Designing an antibody against an ACT domain protein

The target is an ACT domain-containing protein from Pseudonocardia, possibly one domain of it. The site is a helical surface with neighboring loops, mixing charged and hydrophobic side chains.

Target: MTAALLPAPTAPDVPEMPDHMSVTVAVTGGLDGVQRVVTLLRGRGYPVRGLTADLADDDTGALGVRLPLTAEEAELLVARLHRLPAVLHATVG

Starting antibody Fv: VH: QVQLVQSGAEVKKPGASVKVSCKAFGYTFTDSYIHWVRQAPGQGLEWVGWIDPDSGDTNYAQKFQGRVTMTRDTSISTAYMELSRLRSDDTAVYYCARIRFLNGFFDIWGQGTMVTVSS VL: DIQMTQSPSSVSASVGDRVTIACRASESVDNELNWYQQRPGKAPQLLIYAVSFLRSGVPSRFSGSGSGTDFTLTINSLQPEDFATYYCQQSNGWSSTFGGGTKLEIK

All structures here are computed, so every binding effect is a prediction, not a measurement. Numbering runs sequentially along each chain. Binder residues carry VH or VL, and unprefixed residues belong to the target, whose site includes R44 to P47, P68, L69 and a helix face from E72 to R83. The starting design is the first running best.

VL W94, in CDR-L3, has no consistent contact with the target. Does VL W94K bind more tightly or more loosely than the running best?

Prediction: Far more loosely. No reliable bound arrangement emerges, and the contacts do not explain why. The tryptophan stays.

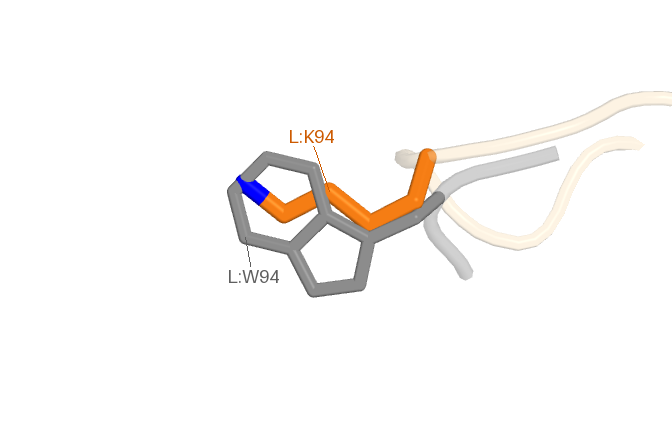
VL W94K overlaid on the earlier pose, old side chain gray and new orange, with no target residue (otherwise blue) near enough to draw. Throughout, dashed lines are the polar contacts of just the one model drawn; some don't hold up in repeat predictions, and the text doesn't count them.

VL N31, in CDR-L1, rests against R83. Would VL N31I make a stronger or a weaker candidate?

Prediction: Stronger, it seems. The binder shifts, and isoleucine lies against A79, R80 and R83, while VH F105 leaves E72. A branched hydrocarbon probably suits the alanine and the arginines' nonpolar stems. This becomes the running best.

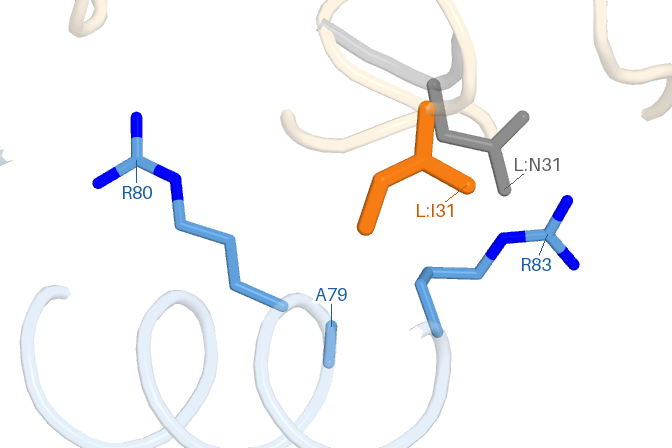
VL N31I with target A79, R80 and R83.

VH L102, in CDR-H3, only grazes R44, and VL V51 makes no lasting contact. Suppose VH L102F and VL V51A are present. Is the binder poorer?

Prediction: No, better. The phenylalanine nestles among R44, G45, Y46, P47, L69 and E73, with backbone hydrogen bonds to R44 and R80, while VL A51 stays off the target. Filling this pocket is the likely gain, though neither substitution is tested alone. Both carry forward.

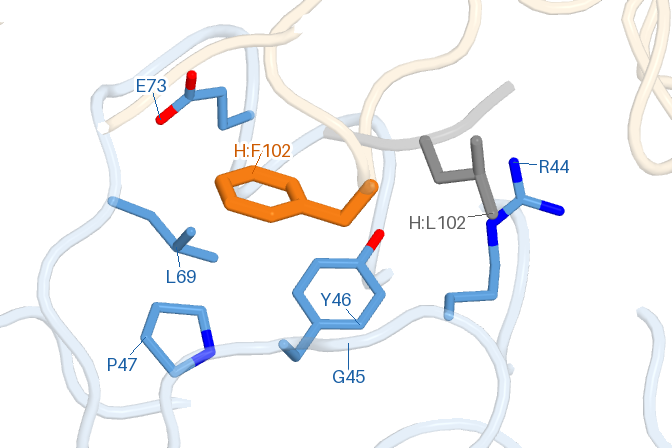
VH L102F, overlaid in the new pose, with target R44 to P47, L69 and E73.

VL D30 forms a salt bridge with R83, VL F53 leans on A79, and VL S56 has a backbone hydrogen bond to E72. Do VL D30Q, VL F53I and VL S56Y damage binding?

Prediction: They do; binding suffers. Glutamine loses R83, isoleucine moves to E75, and tyrosine keeps the E72 bond and adds packing. The lost charge pair may outweigh that addition. None is kept.

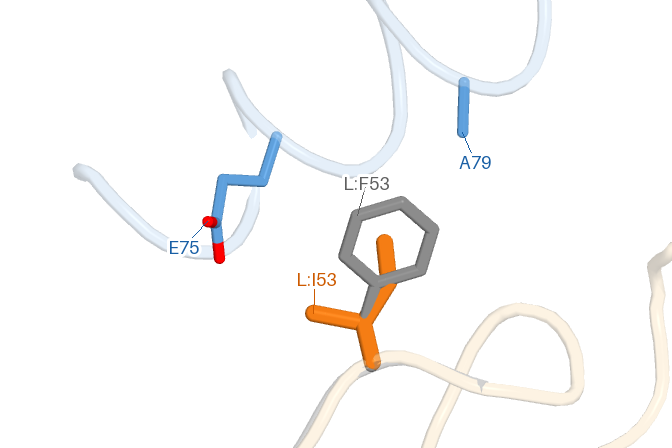
VL F53I, overlaid in the new pose, with target E75 and A79.

VH F102 fills its pocket, VH D107 lacks a regular partner, and VL I31 touches A79 and R83. Do VH F102P, VH D107S and VL I31N tighten or loosen binding?

Prediction: They loosen it greatly. The binder shifts, with proline reaching only R44 and G45, and asparagine only R83. Lost hydrophobic packing at both spots plausibly contributes. The running best stands.

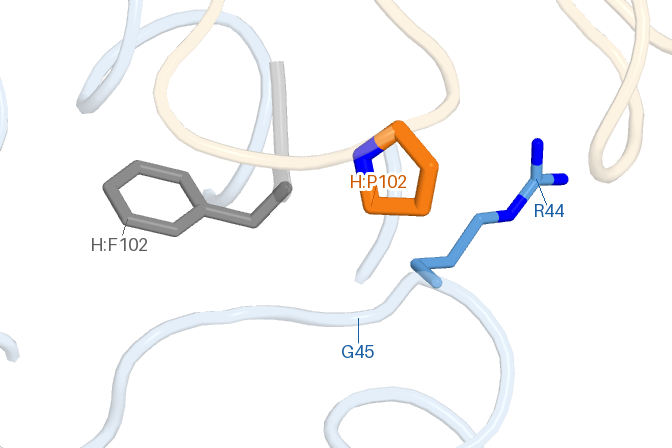
VH F102P, overlaid in the new pose, with target R44 and G45.

VH F101 lies against R44 and G45, VH N103 hydrogen-bonds to E73 and R80, and VL I31 meets A79 and R83. Is a design with VH F101Y, VH N103D and VL I31N stronger or weaker?

Prediction: Much weaker. It finds no dependable placement and is dropped. Aspartate may repel E73, but the three effects cannot be separated.

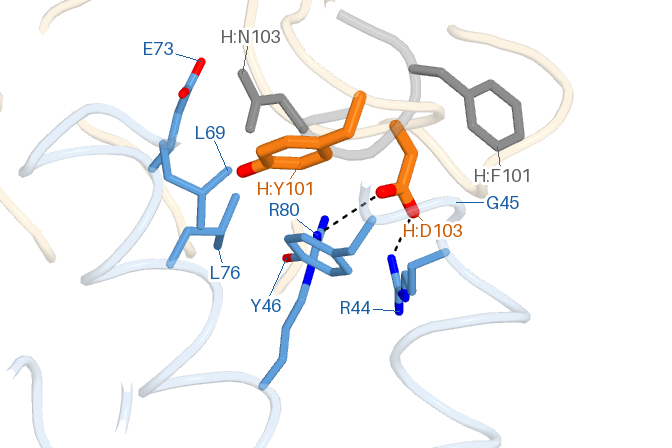
VH F101Y and VH N103D with target residues including R44, G45, E73 and R80.

VL E32 forms salt bridges with R44 and R80. Would VL E32Q make a poorer binder?

Prediction: Yes, a far poorer one. The modeled complex becomes uncertain. Glutamine is nearly the same size but neutral, which suggests that the negative charge between these arginines is what matters. Glutamate stays.

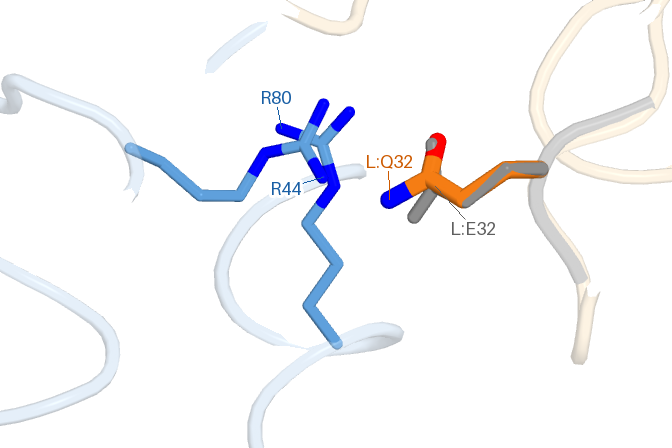
VL E32Q overlaid on the earlier pose, with target R44 and R80.

VL I31 sits against A79 and R83, while VL L54 brushes E72. Do VL I31V and VL L54V harm binding?

Prediction: They do, severely. VL V31 keeps R83 but misses A79, and VL V54 is out of contact. Shorter side chains may lack the reach, though such small contact changes hardly explain so large a drop. Neither is kept.

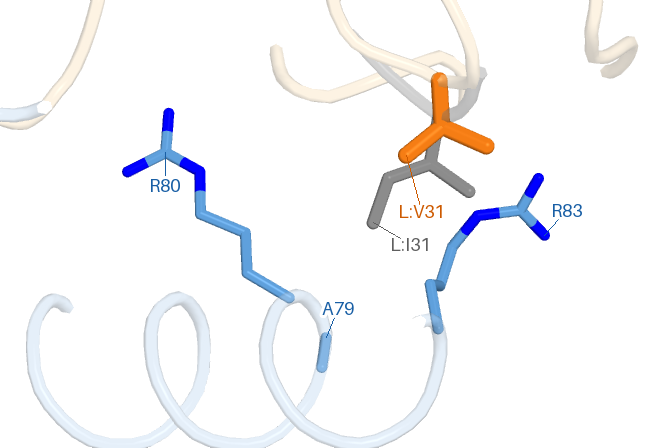
VL I31V with target A79, R80 and R83.

VH G104 has no stable contact with the target. Does VH G104T bind more tightly or more loosely?

Prediction: Neither; it binds about as well. Threonine skims R44 and R80, and VL F53 gains L76, but VH R100 and VH F101 lose packing. These changes may cancel, and glycine stays.

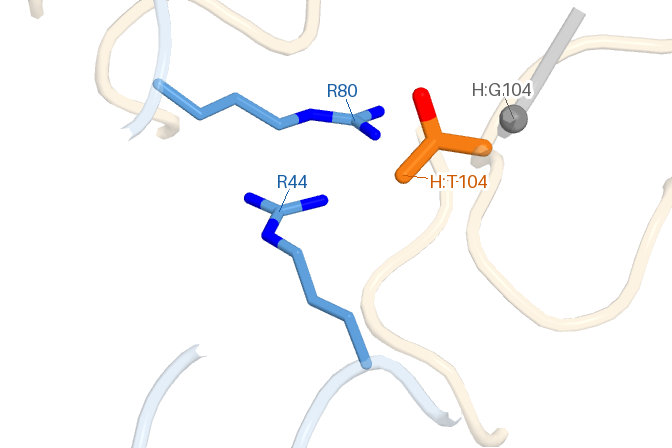
VH G104T with target R44 and R80.

VH N103 touches and hydrogen-bonds to E73, with a backbone bond to R80. Would VH N103V be a stronger or a weaker candidate?

Prediction: Neither; it seems equivalent. Valine keeps the backbone bond and presses against E73 and L76, so added packing apparently offsets the lost hydrogen bond. The running best is unchanged.

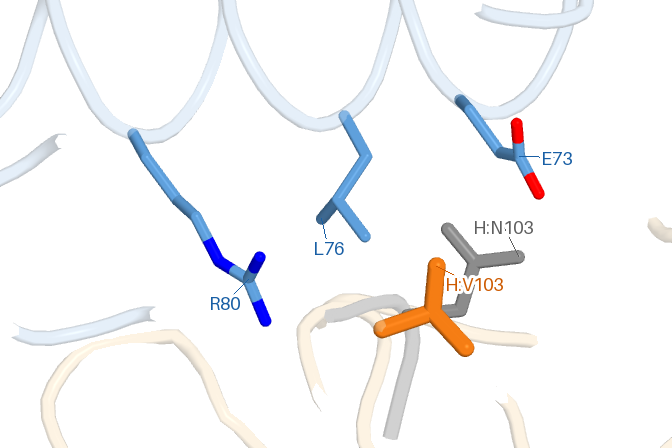
VH N103V with target E73, L76 and R80.

In CDR-L2, VL F53 covers A79 and VL L54 just reaches E72. With VL F53D and VL L54V, is the binder poorer?

Prediction: Yes, poorer. Aspartate only grazes E75 and A79, valine makes no lasting contact, and some CDR-H3 contacts fade. An acid near E75 may be unwelcome. The pair is discarded.

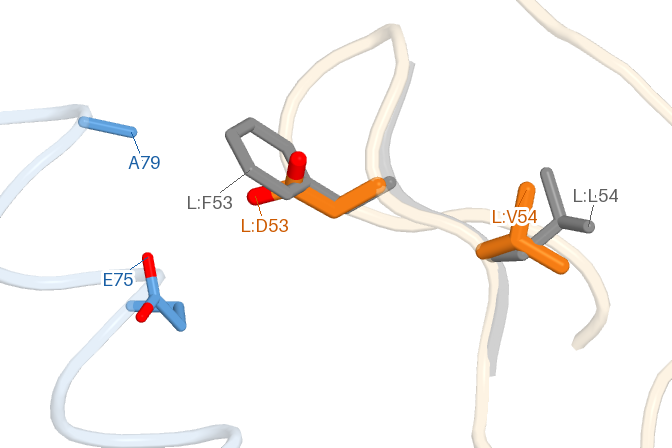
VL F53D and VL L54V with target E75 and A79.

VH R100 makes a salt bridge with E73, and VH F101 contacts R44 and G45. Do VH R100D and VH F101S damage binding?

Prediction: They do; binding suffers badly. No convincing complex forms. Reversing the charge beside E73 likely creates repulsion, and losing the ring could add to the cost. Neither carries forward.

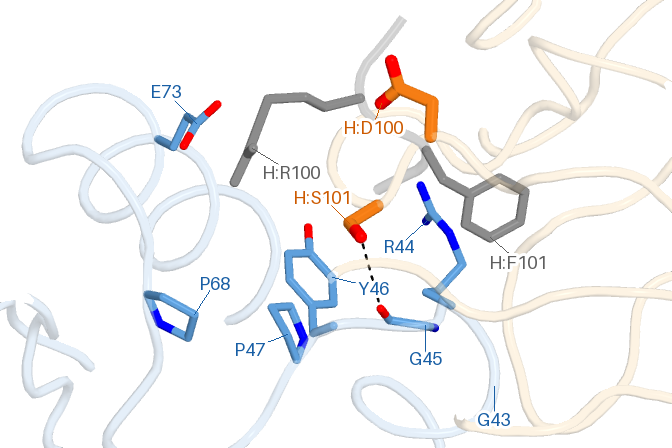
VH R100D and VH F101S with target residues including R44, G45, P68 and E73.

VH R100 and VH F101 thus keep those partners, as VL I31 keeps A79 and R83. Is binding tighter or looser with VH R100Y, VH F101I and VL I31V?

Prediction: Far looser, unfortunately. The binder has no clear position on the target. Losing the E73 salt bridge is one possible cause, though it is not isolated. The running best holds.

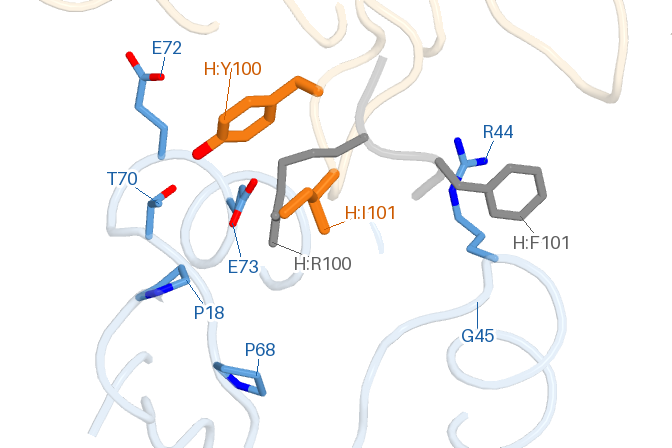
VH R100Y and VH F101I overlaid on the earlier pose, with target residues including R44, G45 and E73.

VL D30 pairs with R83, and framework residue VL Y49 lies across E72 and L76. Do VL D30Y and VL Y49K give a stronger or a weaker candidate?

Prediction: Much weaker, it seems. VL Y30 loses R83. Lysine gains a salt bridge to E72 but leaves L76, and VL R55 loses its own bridge to E72. The new charge pair seems merely to replace an old one. Both substitutions are dropped.

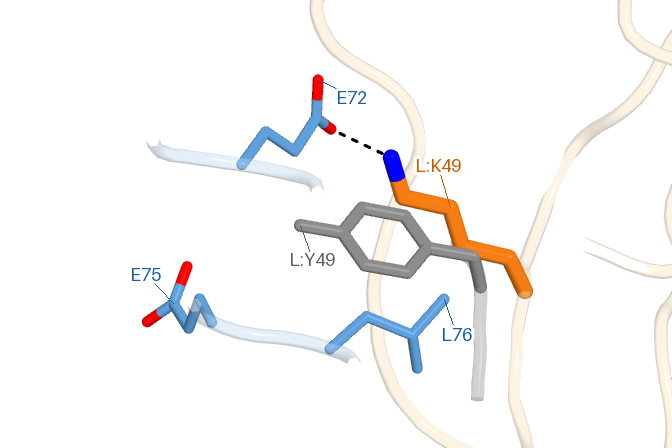
VL Y49K with target E72, E75 and L76.

VH F102 contacts R44 through P47, L69 and E73. Suppose VH F102Y adds a hydroxyl. Does the binder become poorer?

Prediction: Yes, it does. Tyrosine hydrogen-bonds to E73 but gives up G45, P47 and the backbone bond to R44. The pocket probably cannot take the hydroxyl without displacing the ring, so phenylalanine stays.

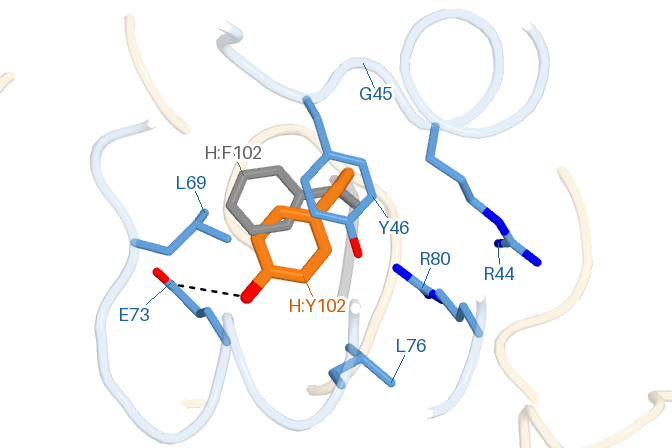
VH F102Y with target residues including R44, Y46, L69 and E73.

VH F101 touches R44 and G45, VH F102 occupies the pocket, and VH N103 bonds to E73 and R80. Do VH F101D, VH F102V and VH N103Y impair binding?

Prediction: They do, heavily. The binder moves, aspartate finds no partner, and valine retains only Y46, E73 and the R80 bond. Tyrosine reaches T70, E72 and E73, apparently too little to repay the lost packing. None is kept.

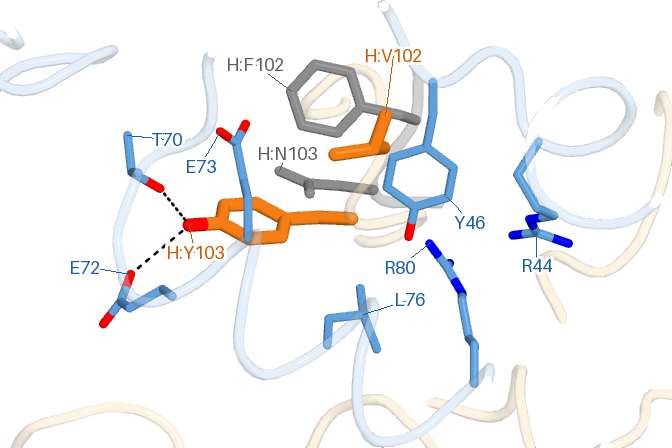
VH F102V and VH N103Y, overlaid in the new pose, with target residues including Y46, T70 and E73.

VH G26, in CDR-H1, has no persistent contact in the running best. Does VH G26Q tighten or loosen binding?

Prediction: Neither; it binds about as well. Glutamine also stays clear of the target, presumably because this position lies outside the interface. Glycine remains.

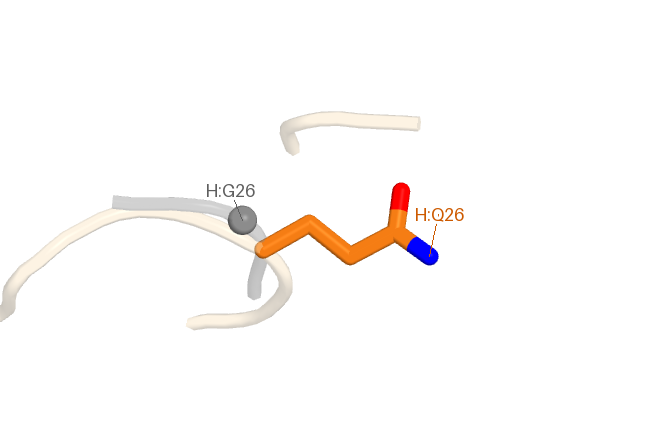
VH G26Q, with no target residue near enough to draw.

VH F105 lightly brushes L76, VL Y49 contacts E72 and L76, and VL F53 rests on A79. Would VH F105W, VL Y49F and VL F53H make a stronger or a weaker candidate?

Prediction: Stronger, it seems. Tryptophan settles against E73 and L76, and VL F49 spans E72, E75 and L76. Histidine only skims E75 and A79, while VH F101 loses R44 and VH N103 its R80 bond. Fuller coverage around L76 may outweigh those losses, though no single substitution can take the credit. All three carry forward.

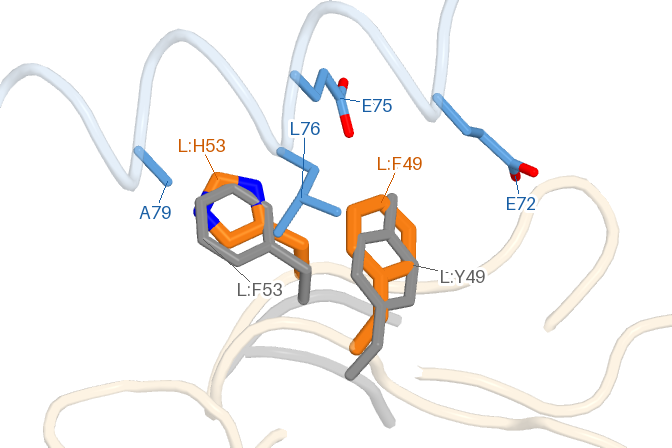
VL Y49F and VL F53H with target E72, E75, L76 and A79.

That design is the overall best, predicted to bind far better than the start, with a confidently modeled interface. It combines VH L102F and VH F105W with VL N31I, VL Y49F, VL V51A and VL F53H.

Final design: VH: QVQLVQSGAEVKKPGASVKVSCKAFGYTFTDSYIHWVRQAPGQGLEWVGWIDPDSGDTNYAQKFQGRVTMTRDTSISTAYMELSRLRSDDTAVYYCARIRFFNGWFDIWGQGTMVTVSS VL: DIQMTQSPSSVSASVGDRVTIACRASESVDIELNWYQQRPGKAPQLLIFAASHLRSGVPSRFSGSGSGTDFTLTINSLQPEDFATYYCQQSNGWSSTFGGGTKLEIK

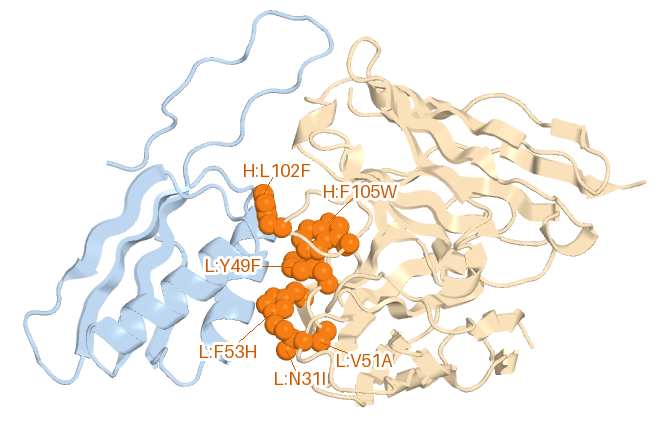
The final complex, target pale blue and binder pale orange, with side chains changed from the start as orange spheres.

The predictions favor hydrophobic side chains fitted closely to this target. Phenylalanine at VH 102 suits the pocket by Y46, P47 and L69, and isoleucine at VL 31 suits A79, R80 and R83. VH W105 and VL F49 cover L76, although their support comes from one combined design.

Around that packing, the predictions favor complementary charges: VL E32 between R44 and R80, VL D30 at R83, VH R100 at E73 and VL R55 at E72. Only the first is tested alone. VH 103 accepts asparagine or valine, and VH 26 and VH 104 tolerate the substitutions tried.

They argue against neutralizing VL E32, adding a hydroxyl to VH F102, or putting lysine in place of VL W94 despite its lack of contacts. Combined designs also caution against shrinking VH F102 or VL I31, replacing VH F101, and placing acids near the target's E73 or E75.